The surface this binder covers has two parts: a helical face with a nearby loop, rich in arginines around a phenylalanine, and a patch of strands with an adjoining loop. It belongs to an HTH hxlR-type domain-containing protein from Mycobacteriales.

Target sequence: MSVVPAEYCPVSIGASMLADRWSLLIVREVMVGAHQFNAILRGLPGLSRSLLTTRLRHLEELGVLKRVPTGSGRTHEYRLTPAGEDLHEVIHALGRWTVRWWFPAPRPEQVDNALLLWRMRAGITSQLPEGRTTMLFDFTDGDVKRGWIVATNTEVSVCLHDPGFVVDLHVTGSGRTWHEIWYGHRQLKQAIADGDIIIEGPAKLARAFPKWFALSPFSADVAAATASH

Starting minibinder, 79 residues: NRGLEILAETKALLKEIREKSDDKAFKYLLQDIIEEIEEIMEEIRTVPMSEEDIEFIVVSFLEEDMKDRIEMHPRLHAQ

Modelled complex:
């Protein structure tokens, strides 16, 4: 990587390396388990493939990421280096600052149901039943009205078109409500009690559903900020 | 351009498969994939990129994204 032409100051040098629109967001995606090019891209709406390629090469050259072959095909995985792992504190501090000062409930144009499902997929816990579990999300707002999360023993997928499997749980609610839940503005149990989230399917699965998803890493911070007024 | 040729061939095949399918959800999936291919092709035509970067983008889309989405679809479901 070329020499940064900034003043000799750790903040100036760090900002020259990482404070563009995308670099820290790419690192965030890798931290939460997006290791392939297209998985990273799906987590970052608006980022072009050409720009992601350039930014990934830049992050490799900085020693923040390393690229490893998958062992089959011609694809690669991106993994954090120790330097990249140390950016966790930087990214978390940025997010906590934003939660305190600039993170109200989402506006309608910020409701992105496909992206939310993609992020919920990454938060799937080991508490899902064995075998395939197919969840249909039916959204009452946003551009994407339906999406499926299909989880098996080996993978979790998001489908925006009917995958044809028997639906185990049919979950209905607004994308806005789901964004509020996932980010910690609102509790899933309360949204169900209020009738804003409706879960249909076998009772055992419906009762277990809240345990299947880890929420946003910032959800506790958002909940605490809301409670303190 | 080799990446553009591969994408054009893939798009043509998907259009043929879509035309022959009776499965409405599968037709919509293929249409979304076709539109994404068109977007990639437009980016390759309009943004200066090395041949290595073009190949990387094309391979990543075909082998990571498109393959997984098609294999998940109900055409392959035993129901």
């Amino acid at each position: 990587m070329s020499v940064v032409p900034a003043e000799y100051c750790p903040v100036s040098i760090g900002a020259s390396m990482l404070a563009d629109r995308w670099s820290l967001l790419i690192v965030r995606e890798v931290m939460v388990g997006a290791h392939q090019f297209n998985a990273i891209l799906r987590g970052l709406p608006g980022l072009s493939r050409s720009l992601l390629t350039t930014r990934l090469r830049h992050l490799e050259e900085l020693g923040v990421l390393k690229r490893v072959p998958t062992g089959s095909g011609r694809t690669h995985e991106y993994r954090l280096t120790p330097a990249g792992e140390d950016l966790h504190e930087v990214i978390h501090a940025l997010g906590r600052w934003t939660v305190r000062w600039w993170f109200p409930a989402p506006r309608p144009e910020q409701v992105d149901n496909a992206l939310l499902l993609w992020r919920m997929r990454a938060g799937i816990t080991s508490q899902l039943p064995e075998g395939r579990t197919t969840m249909l999300f039916d959204f009452t707002d946003g551009d994407v009205k339906r999406g499926w999360i299909v989880a098996t023993n080996t993978e979790v997928s998001v489908c925006l078109h009917d995958p044809g499997f028997v639906v185990d749980l049919h979950v209905t609610g607004s994308g806005r409500t789901w964004h509020e839940i996932w980010y910690g503005h609102r509790q899933l149990k309360q949204a169900i009690a209020d009738g804003d989230i409706i879960i249909e399917g076998p009772a055992k699965l419906a009762r277990a559903f809240p345990k299947w998803f880890a929420l946003s890493p910032f959800s506790a911070d958002v909940a605490a900020a809301t409670a303190s007024h | 351009n080799r990446g553009l040729e591969i994408l054009a061939e893939t798009k043509a095949l998907l259009k043929e498969i879509r035309e022959k399918s009776d499965d409405k959800a599968f037709k919509y999936l293929l249409q979304d994939i076709i539109e994404e291919i068109e977007e990639i092709m437009e980016e390759i035509r309009t943004v200066p990129m090395s041949e290595e970067d073009i190949e990387f983008i094309v391979v990543s889309f075909l082998e990571e994204d498109m393959k997984d989405r098609i294999e998940m679809h109900p055409r392959l479901h035993a129901q």

Every structure and binding outcome here is computed rather than measured. Each step edits the running best, and residues are the binder's unless marked as the target's.

Q: Should I expect Phe56 to Leu and Leu76 to Trp to boost binding?

A: Yes, a boost is predicted, and both edits carry forward. In helix 3, Leu56 keeps the contact with target Phe37 and trades target Tyr78 for Thr53, while Ile57 gains contacts with target Phe37 and Thr53. The smaller side chain may let the helix settle closer. Position 76 has no stable contact before or after, though its share cannot be separated.

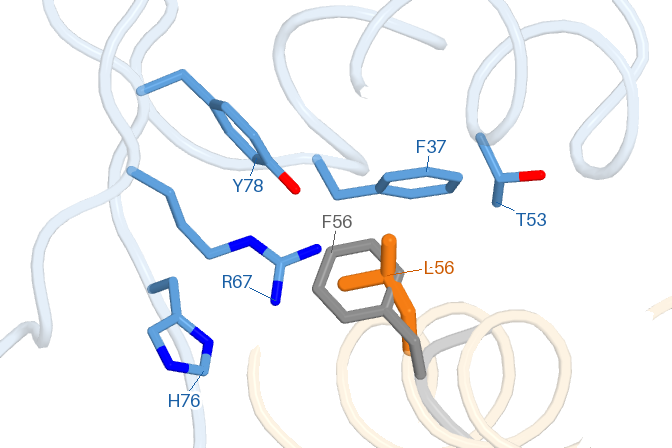
Phe56 to Leu (old side chain gray, new orange) beside target Phe37, Thr53 and Tyr78 (blue). Only one of the repeated predictions is pictured each time, with dashes for its possible hydrogen bonds; some don't hold up in repeat predictions, and the text doesn't count them.

Q: If the running best acquires Glu36 to Gln, Asp53 to His, Glu55 to Lys and Pro74 to Arg, which way does binding move?

A: Probably nowhere; the prediction stays flat and the edits are dropped. Salt bridges to target Arg49, Arg57 and Arg74 go, as does Pro74's packing. The binder shifts, however, and new bonds may compensate: His53 to target Thr53, and Glu39 to target Arg49.

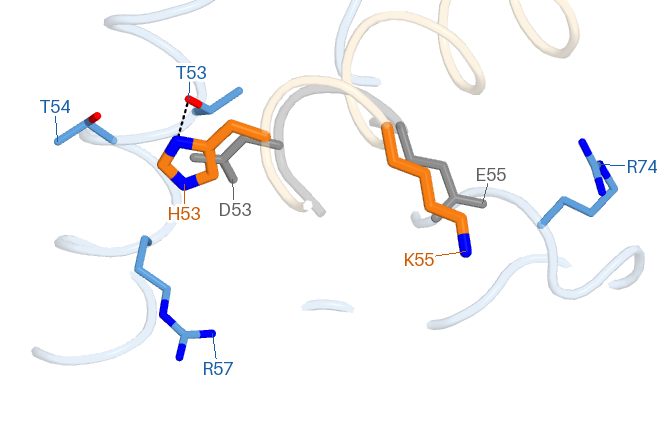
Asp53 to His and Glu55 to Lys, with target Thr53, Arg57 and Arg74.

Q: Would Ile40 to Trp, Ile57 to Tyr, Ser60 to Leu and Glu64 to Asn make the binder better?

A: Probably not; it looks far worse in the model, with no reliable placement. The old residues fit against target Phe37, Asn38 and Arg49. Three larger side chains may crowd that surface, but no single edit can be blamed.

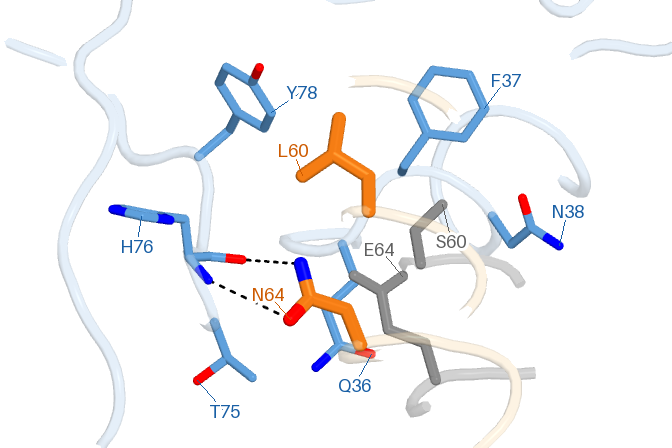
Glu64 to Asn and Ser60 to Leu, near target Gln36, Phe37 and Asn38.

Q: With Asp53 to Asn and Phe61 to Leu, would binding suffer?

A: Yes, predicted binding suffers. Neutral Asn53 hydrogen-bonds to target Thr53 but gives up the salt bridge to target Arg57, and Leu61 loses a faint touch on target Asn38 and Arg49. Since the His53 variant loses the same bridge without penalty, charge is at most a partial explanation.

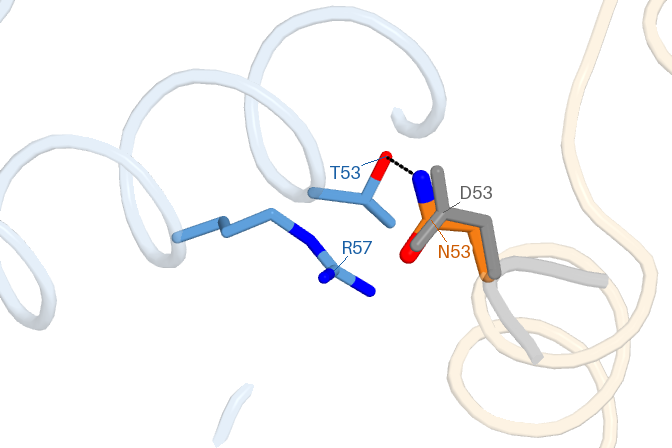
Asp53 to Asn beside target Thr53 and Arg57.

Q: True or false: Asp53 to Leu, Leu56 to Tyr, Met72 to Ile and Pro74 to Thr would favor binding.

A: False; they are predicted to disfavor it. Leu53 cannot pair with target Arg57, and positions 72 and 74 let go of the patch around target Phe165. Tyr56 adds a hydrogen bond to target Tyr78, apparently too little to rescue the set.

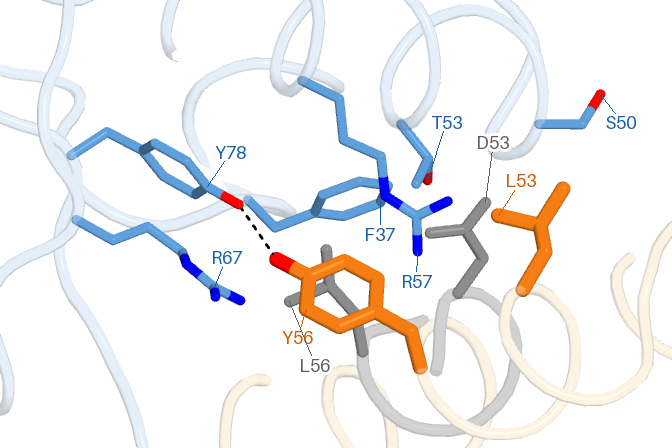
Leu56 to Tyr and Asp53 to Leu, among target Phe37, Thr53, Arg57 and Tyr78.

Q: Do Leu56 to Asp and Arg69 to Lys cost us anything?

A: Yes, much predicted binding is lost. Asp56 finds a salt bridge with target Arg67 but leaves target Phe37 and Thr53, and Ile57 also slips off that ring. Position 69 makes no lasting contact either way, so the likely cause is a charge where nonpolar packing belongs.

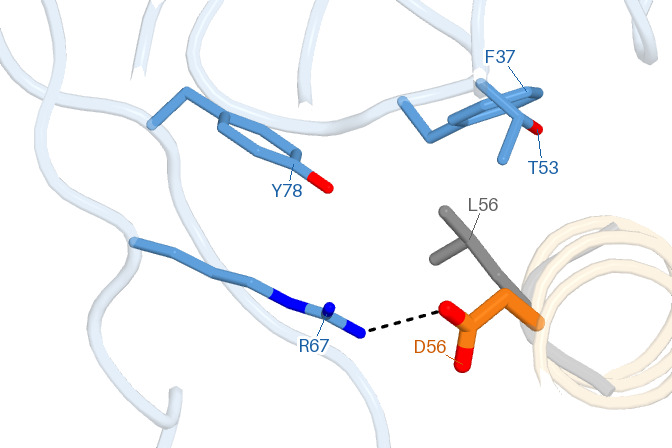
Leu56 to Asp, with target Phe37, Thr53 and Arg67.

Q: Should I expect a boost from Met49 to Ser and Glu52 to Trp?

A: No, expect a steep decline. Loop residue Met49 rests on target Ser50; the short serine does not, and bulky Trp52 takes over that contact. Asp53 also loses target Arg57, suggesting an unfavorable rearrangement at the start of helix 3.

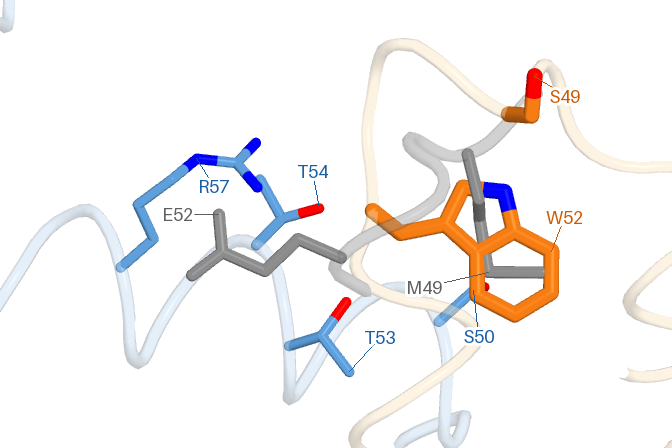
Glu52 to Trp and Met49 to Ser near target Ser50, Thr53 and Arg57, with the old binder laid onto the new pose.

Q: Suppose the running best acquires Lys20 to Glu, Glu64 to Gln, Met66 to Ala and Glu71 to Ala. Where does binding go?

A: Upward, the model predicts, and all four carry forward. Only position 64 touches the target steadily. Glutamine still lies against target Gln36 and Thr75, but hydrogen-bonds to the backbone of target His76 instead of to target Phe37 and Asn38. Meanwhile Glu39 and Glu43 gain bonds to target Arg49. The credit belongs to the set.

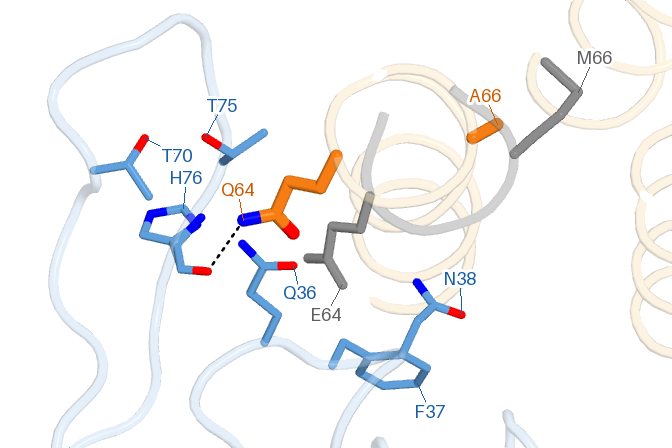
Glu64 to Gln and Met66 to Ala, with target Gln36, Asn38, Thr75 and His76.

Q: Would Tyr28 to Met, Glu43 to Tyr, Ser60 to Val and Pro74 to Leu improve the binder?

A: Probably not; the prediction is far worse and gives no trustworthy pose. Glu43 holds target Arg49 and Ser50 through a salt bridge and hydrogen bonds, a network tyrosine is unlikely to reproduce. The other edits alter packing partners of target His161, Phe37 and Phe165, so the cause may be shared.

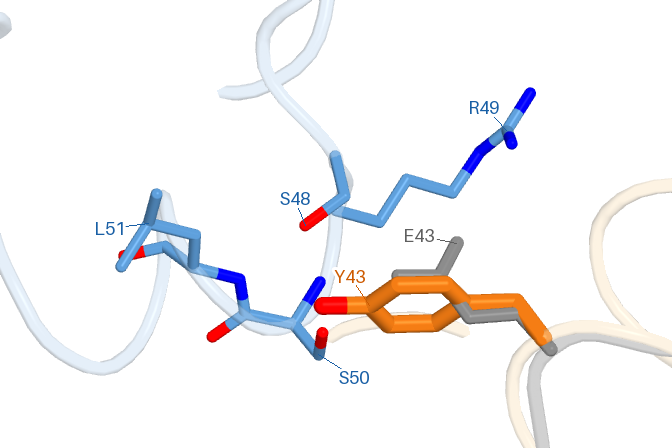
Glu43 to Tyr, laid onto the earlier pose beside target Arg49 and Ser50.

Q: If we make Arg2 to Pro and Ile33 to Leu, does binding suffer?

A: No, it is predicted to hold steady, and the running best stays. Neither position, in helix 1 or helix 2, engages the target consistently before or after, which fits the flat result.

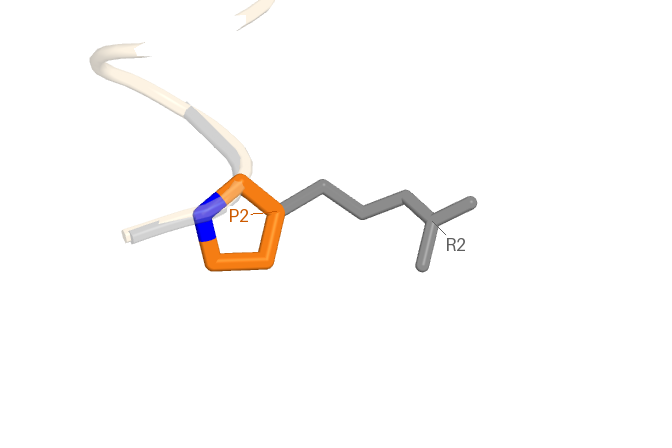
Arg2 to Pro, with no target residue close enough to draw.

Q: True or false: Leu56 to Met and Val59 to Glu would favor binding.

A: False; the model strongly disfavors them. Met56 keeps target Phe37 and Thr53, and Glu59 adds a salt bridge and hydrogen bond to target Arg74. Ser60 loses its backbone bond to target Asn38, and Arg2 nears the like charge of target Arg74, but the contacts do not clearly explain so large a fall.

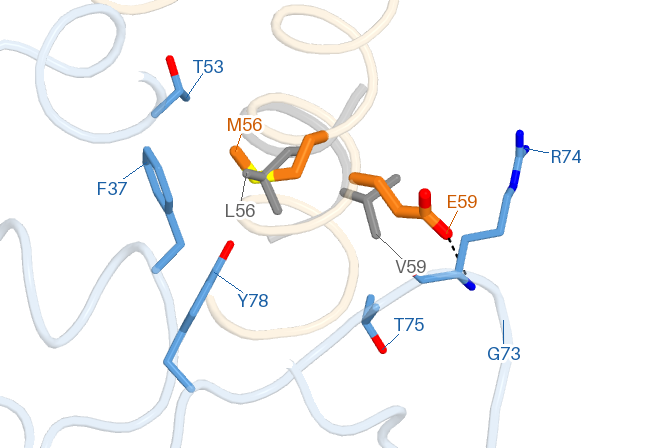
Leu56 to Met and Val59 to Glu, near target Phe37, Thr53 and Arg74.

Q: Is there any cost to Ile6 to Glu, Ile33 to Leu, Met72 to Ser and Pro74 to Asn?

A: No, predicted binding gains, and all four carry forward. Glu6 gives helix 1 a salt bridge to target Arg74, while Leu33 stays out of the interface. Positions 72 and 74 largely release the strand patch, but Arg75 pairs with target Glu155, Trp76 reaches target Arg132, and Asp68 bonds to target Gln36. The binder's tail may be freed to settle differently.

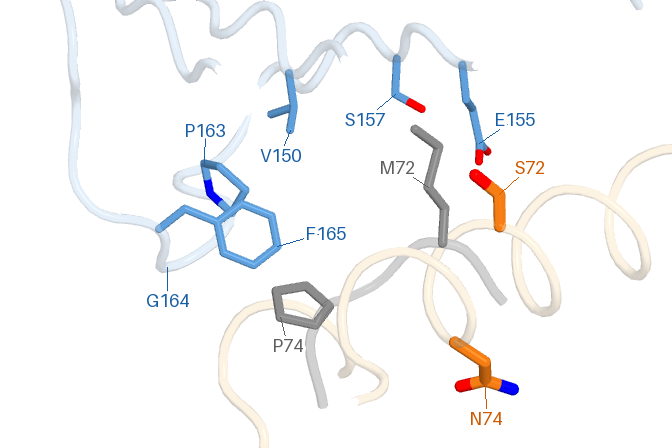
Met72 to Ser and Pro74 to Asn, with target Glu155, Ser157 and Phe165.

Q: Should I expect Glu43 to Tyr, Glu63 to Leu, Asp68 to Ser and Arg75 to Tyr to strengthen binding?

A: No, expect a large decline, with the binder's position left uncertain. The old residues make salt bridges to target Arg49, Arg74 and Glu155 and a hydrogen bond to target Gln36. Removing four charges plausibly loosens several anchors at once.

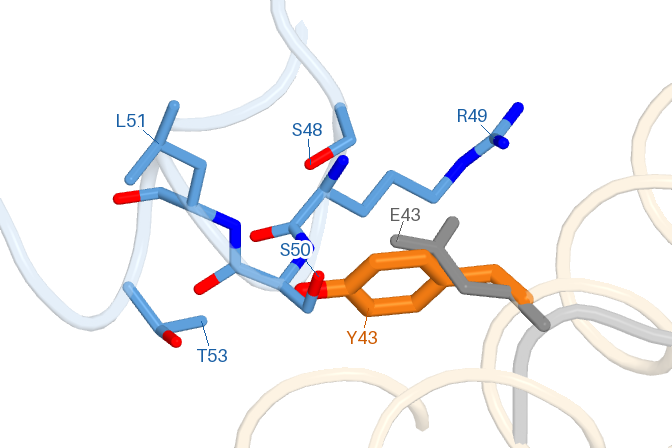
Glu43 to Tyr, overlaid on the earlier pose near target Arg49, Ser50 and Thr53.

Q: Given Glu43 to Ser, Ile57 to Tyr, Asp65 to Tyr and Arg75 to His, which direction would binding move?

A: Sharply downward, by prediction, and no dependable pose emerges. Ile57 nestles among target Phe37, Arg49 and Thr53, where tyrosine may be too large. The other edits remove the salt-bridge partners of target Arg49, Arg42 and Glu155.

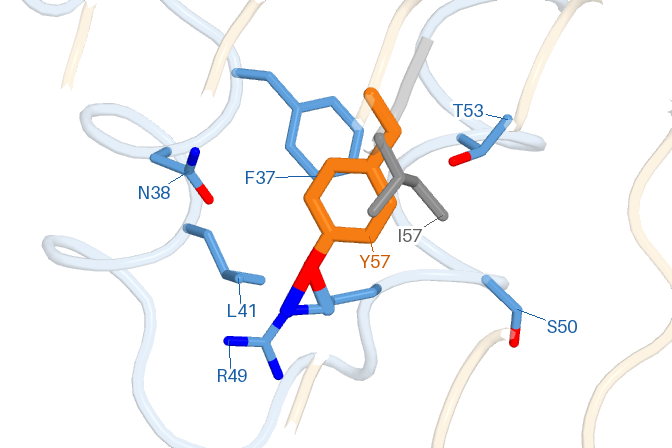
Ile57 to Tyr among target Phe37, Arg49 and Thr53.

Q: Would Glu6 to Leu, Glu55 to Gln, Glu63 to Lys and Asp68 to Pro make a better binder?

A: Probably not; it is modelled as worse. All three glutamates pair with target Arg74, and none of their replacements does, with Lys63 lying against target Thr75 instead. Pro68 loses the bond to target Gln36 and may also strain helix 3.

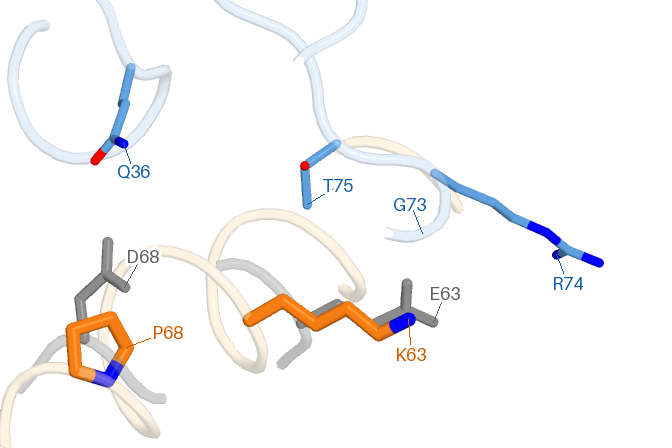
Glu63 to Lys and Asp68 to Pro, beside target Gln36, Arg74 and Thr75.

Q: Would binding suffer under Asp53 to Pro and Arg75 to Val?

A: Yes, computed binding suffers badly, and the model cannot place the binder with confidence. Neither new residue can form the old salt bridges, to target Arg57 and Glu155 respectively. Weakening both parts of the interface together may be too much.

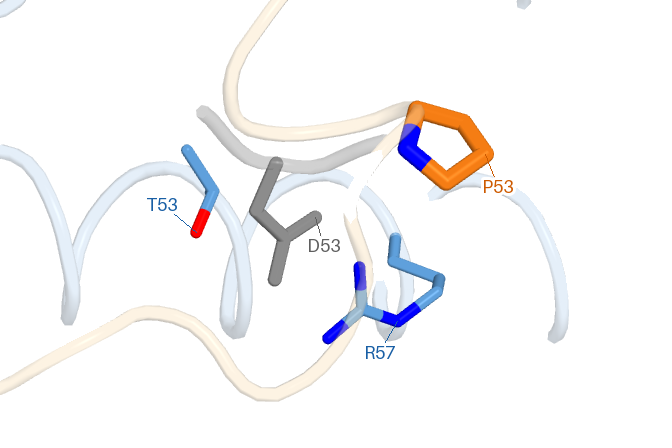
Asp53 to Pro, set on the earlier pose by target Thr53 and Arg57.

Q: True or false: Glu6 to Pro, Ala25 to Arg, Glu43 to Leu and Asp65 to Tyr would favor binding.

A: False; a heavy loss is predicted. Leu43 merely leans on target Ser50, without glutamate's polar network, and the edited positions lose salt bridges to target Arg74, Arg49 and Arg42. Arg25's new bond to the backbone of target Pro163 seems poor compensation.

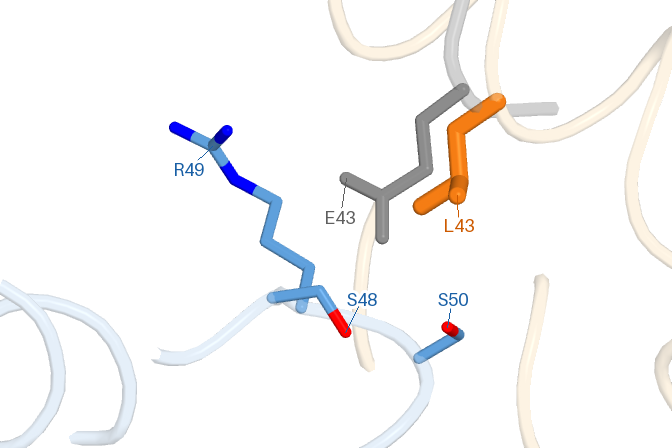
Glu43 to Leu beside target Ser48, Arg49 and Ser50.

Q: Do Glu6 to Asp and Ala25 to Tyr cost any binding?

A: No cost; predicted binding holds, and the running best stays. The shorter Asp6 loses target Arg74, while Tyr25 spreads from target Pro163 onto Asp162 and Gly164. The changes may cancel, or both may matter little.

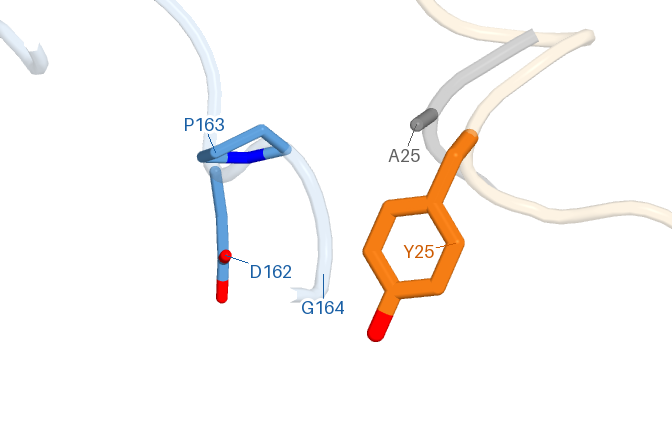
Ala25 to Tyr, with target Asp162, Pro163 and Gly164.

The overall best combines the edits of steps 1, 8 and 12. It is predicted to bind far better than the start, with a confidently modelled interface.

Its sequence: NRGLEELAETKALLKEIREESDDKAFKYLLQDLIEEIEEIMEEIRTVPMSEEDIELIVVSFLEQDAKDRIASHNRWHAQ

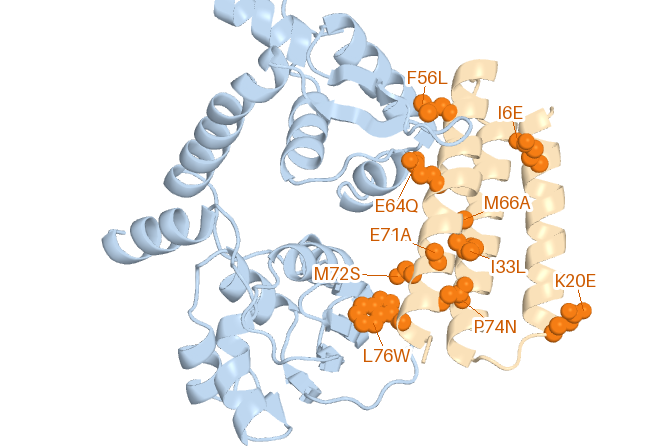
The final complex, target pale blue and binder pale orange, with side chains that differ from the start as orange spheres.

Against this target, the predictions favor a compact center on helix 3: nonpolar Leu56 and Ile57 against target Phe37 and Thr53, small Ser60 beside them, and Gln64 bonding to the target backbone. Around it they favor acids facing the target's arginines: Glu39 and Glu43 for Arg49, Asp53 for Arg57, Asp65 for Arg42, and Glu6, Glu55 and Glu63 for Arg74, where one bridge seems dispensable. At the strand patch, Arg75 pairs with target Glu155, and the broad ring of Trp76 covers target Arg132, Val150 and Phe165.

Because every step bundles edits, the warnings are inferences. The predictions discourage a charge at 56, extra bulk at 57 or 60, replacing Glu43, and stripping several salt bridges with nothing to replace them.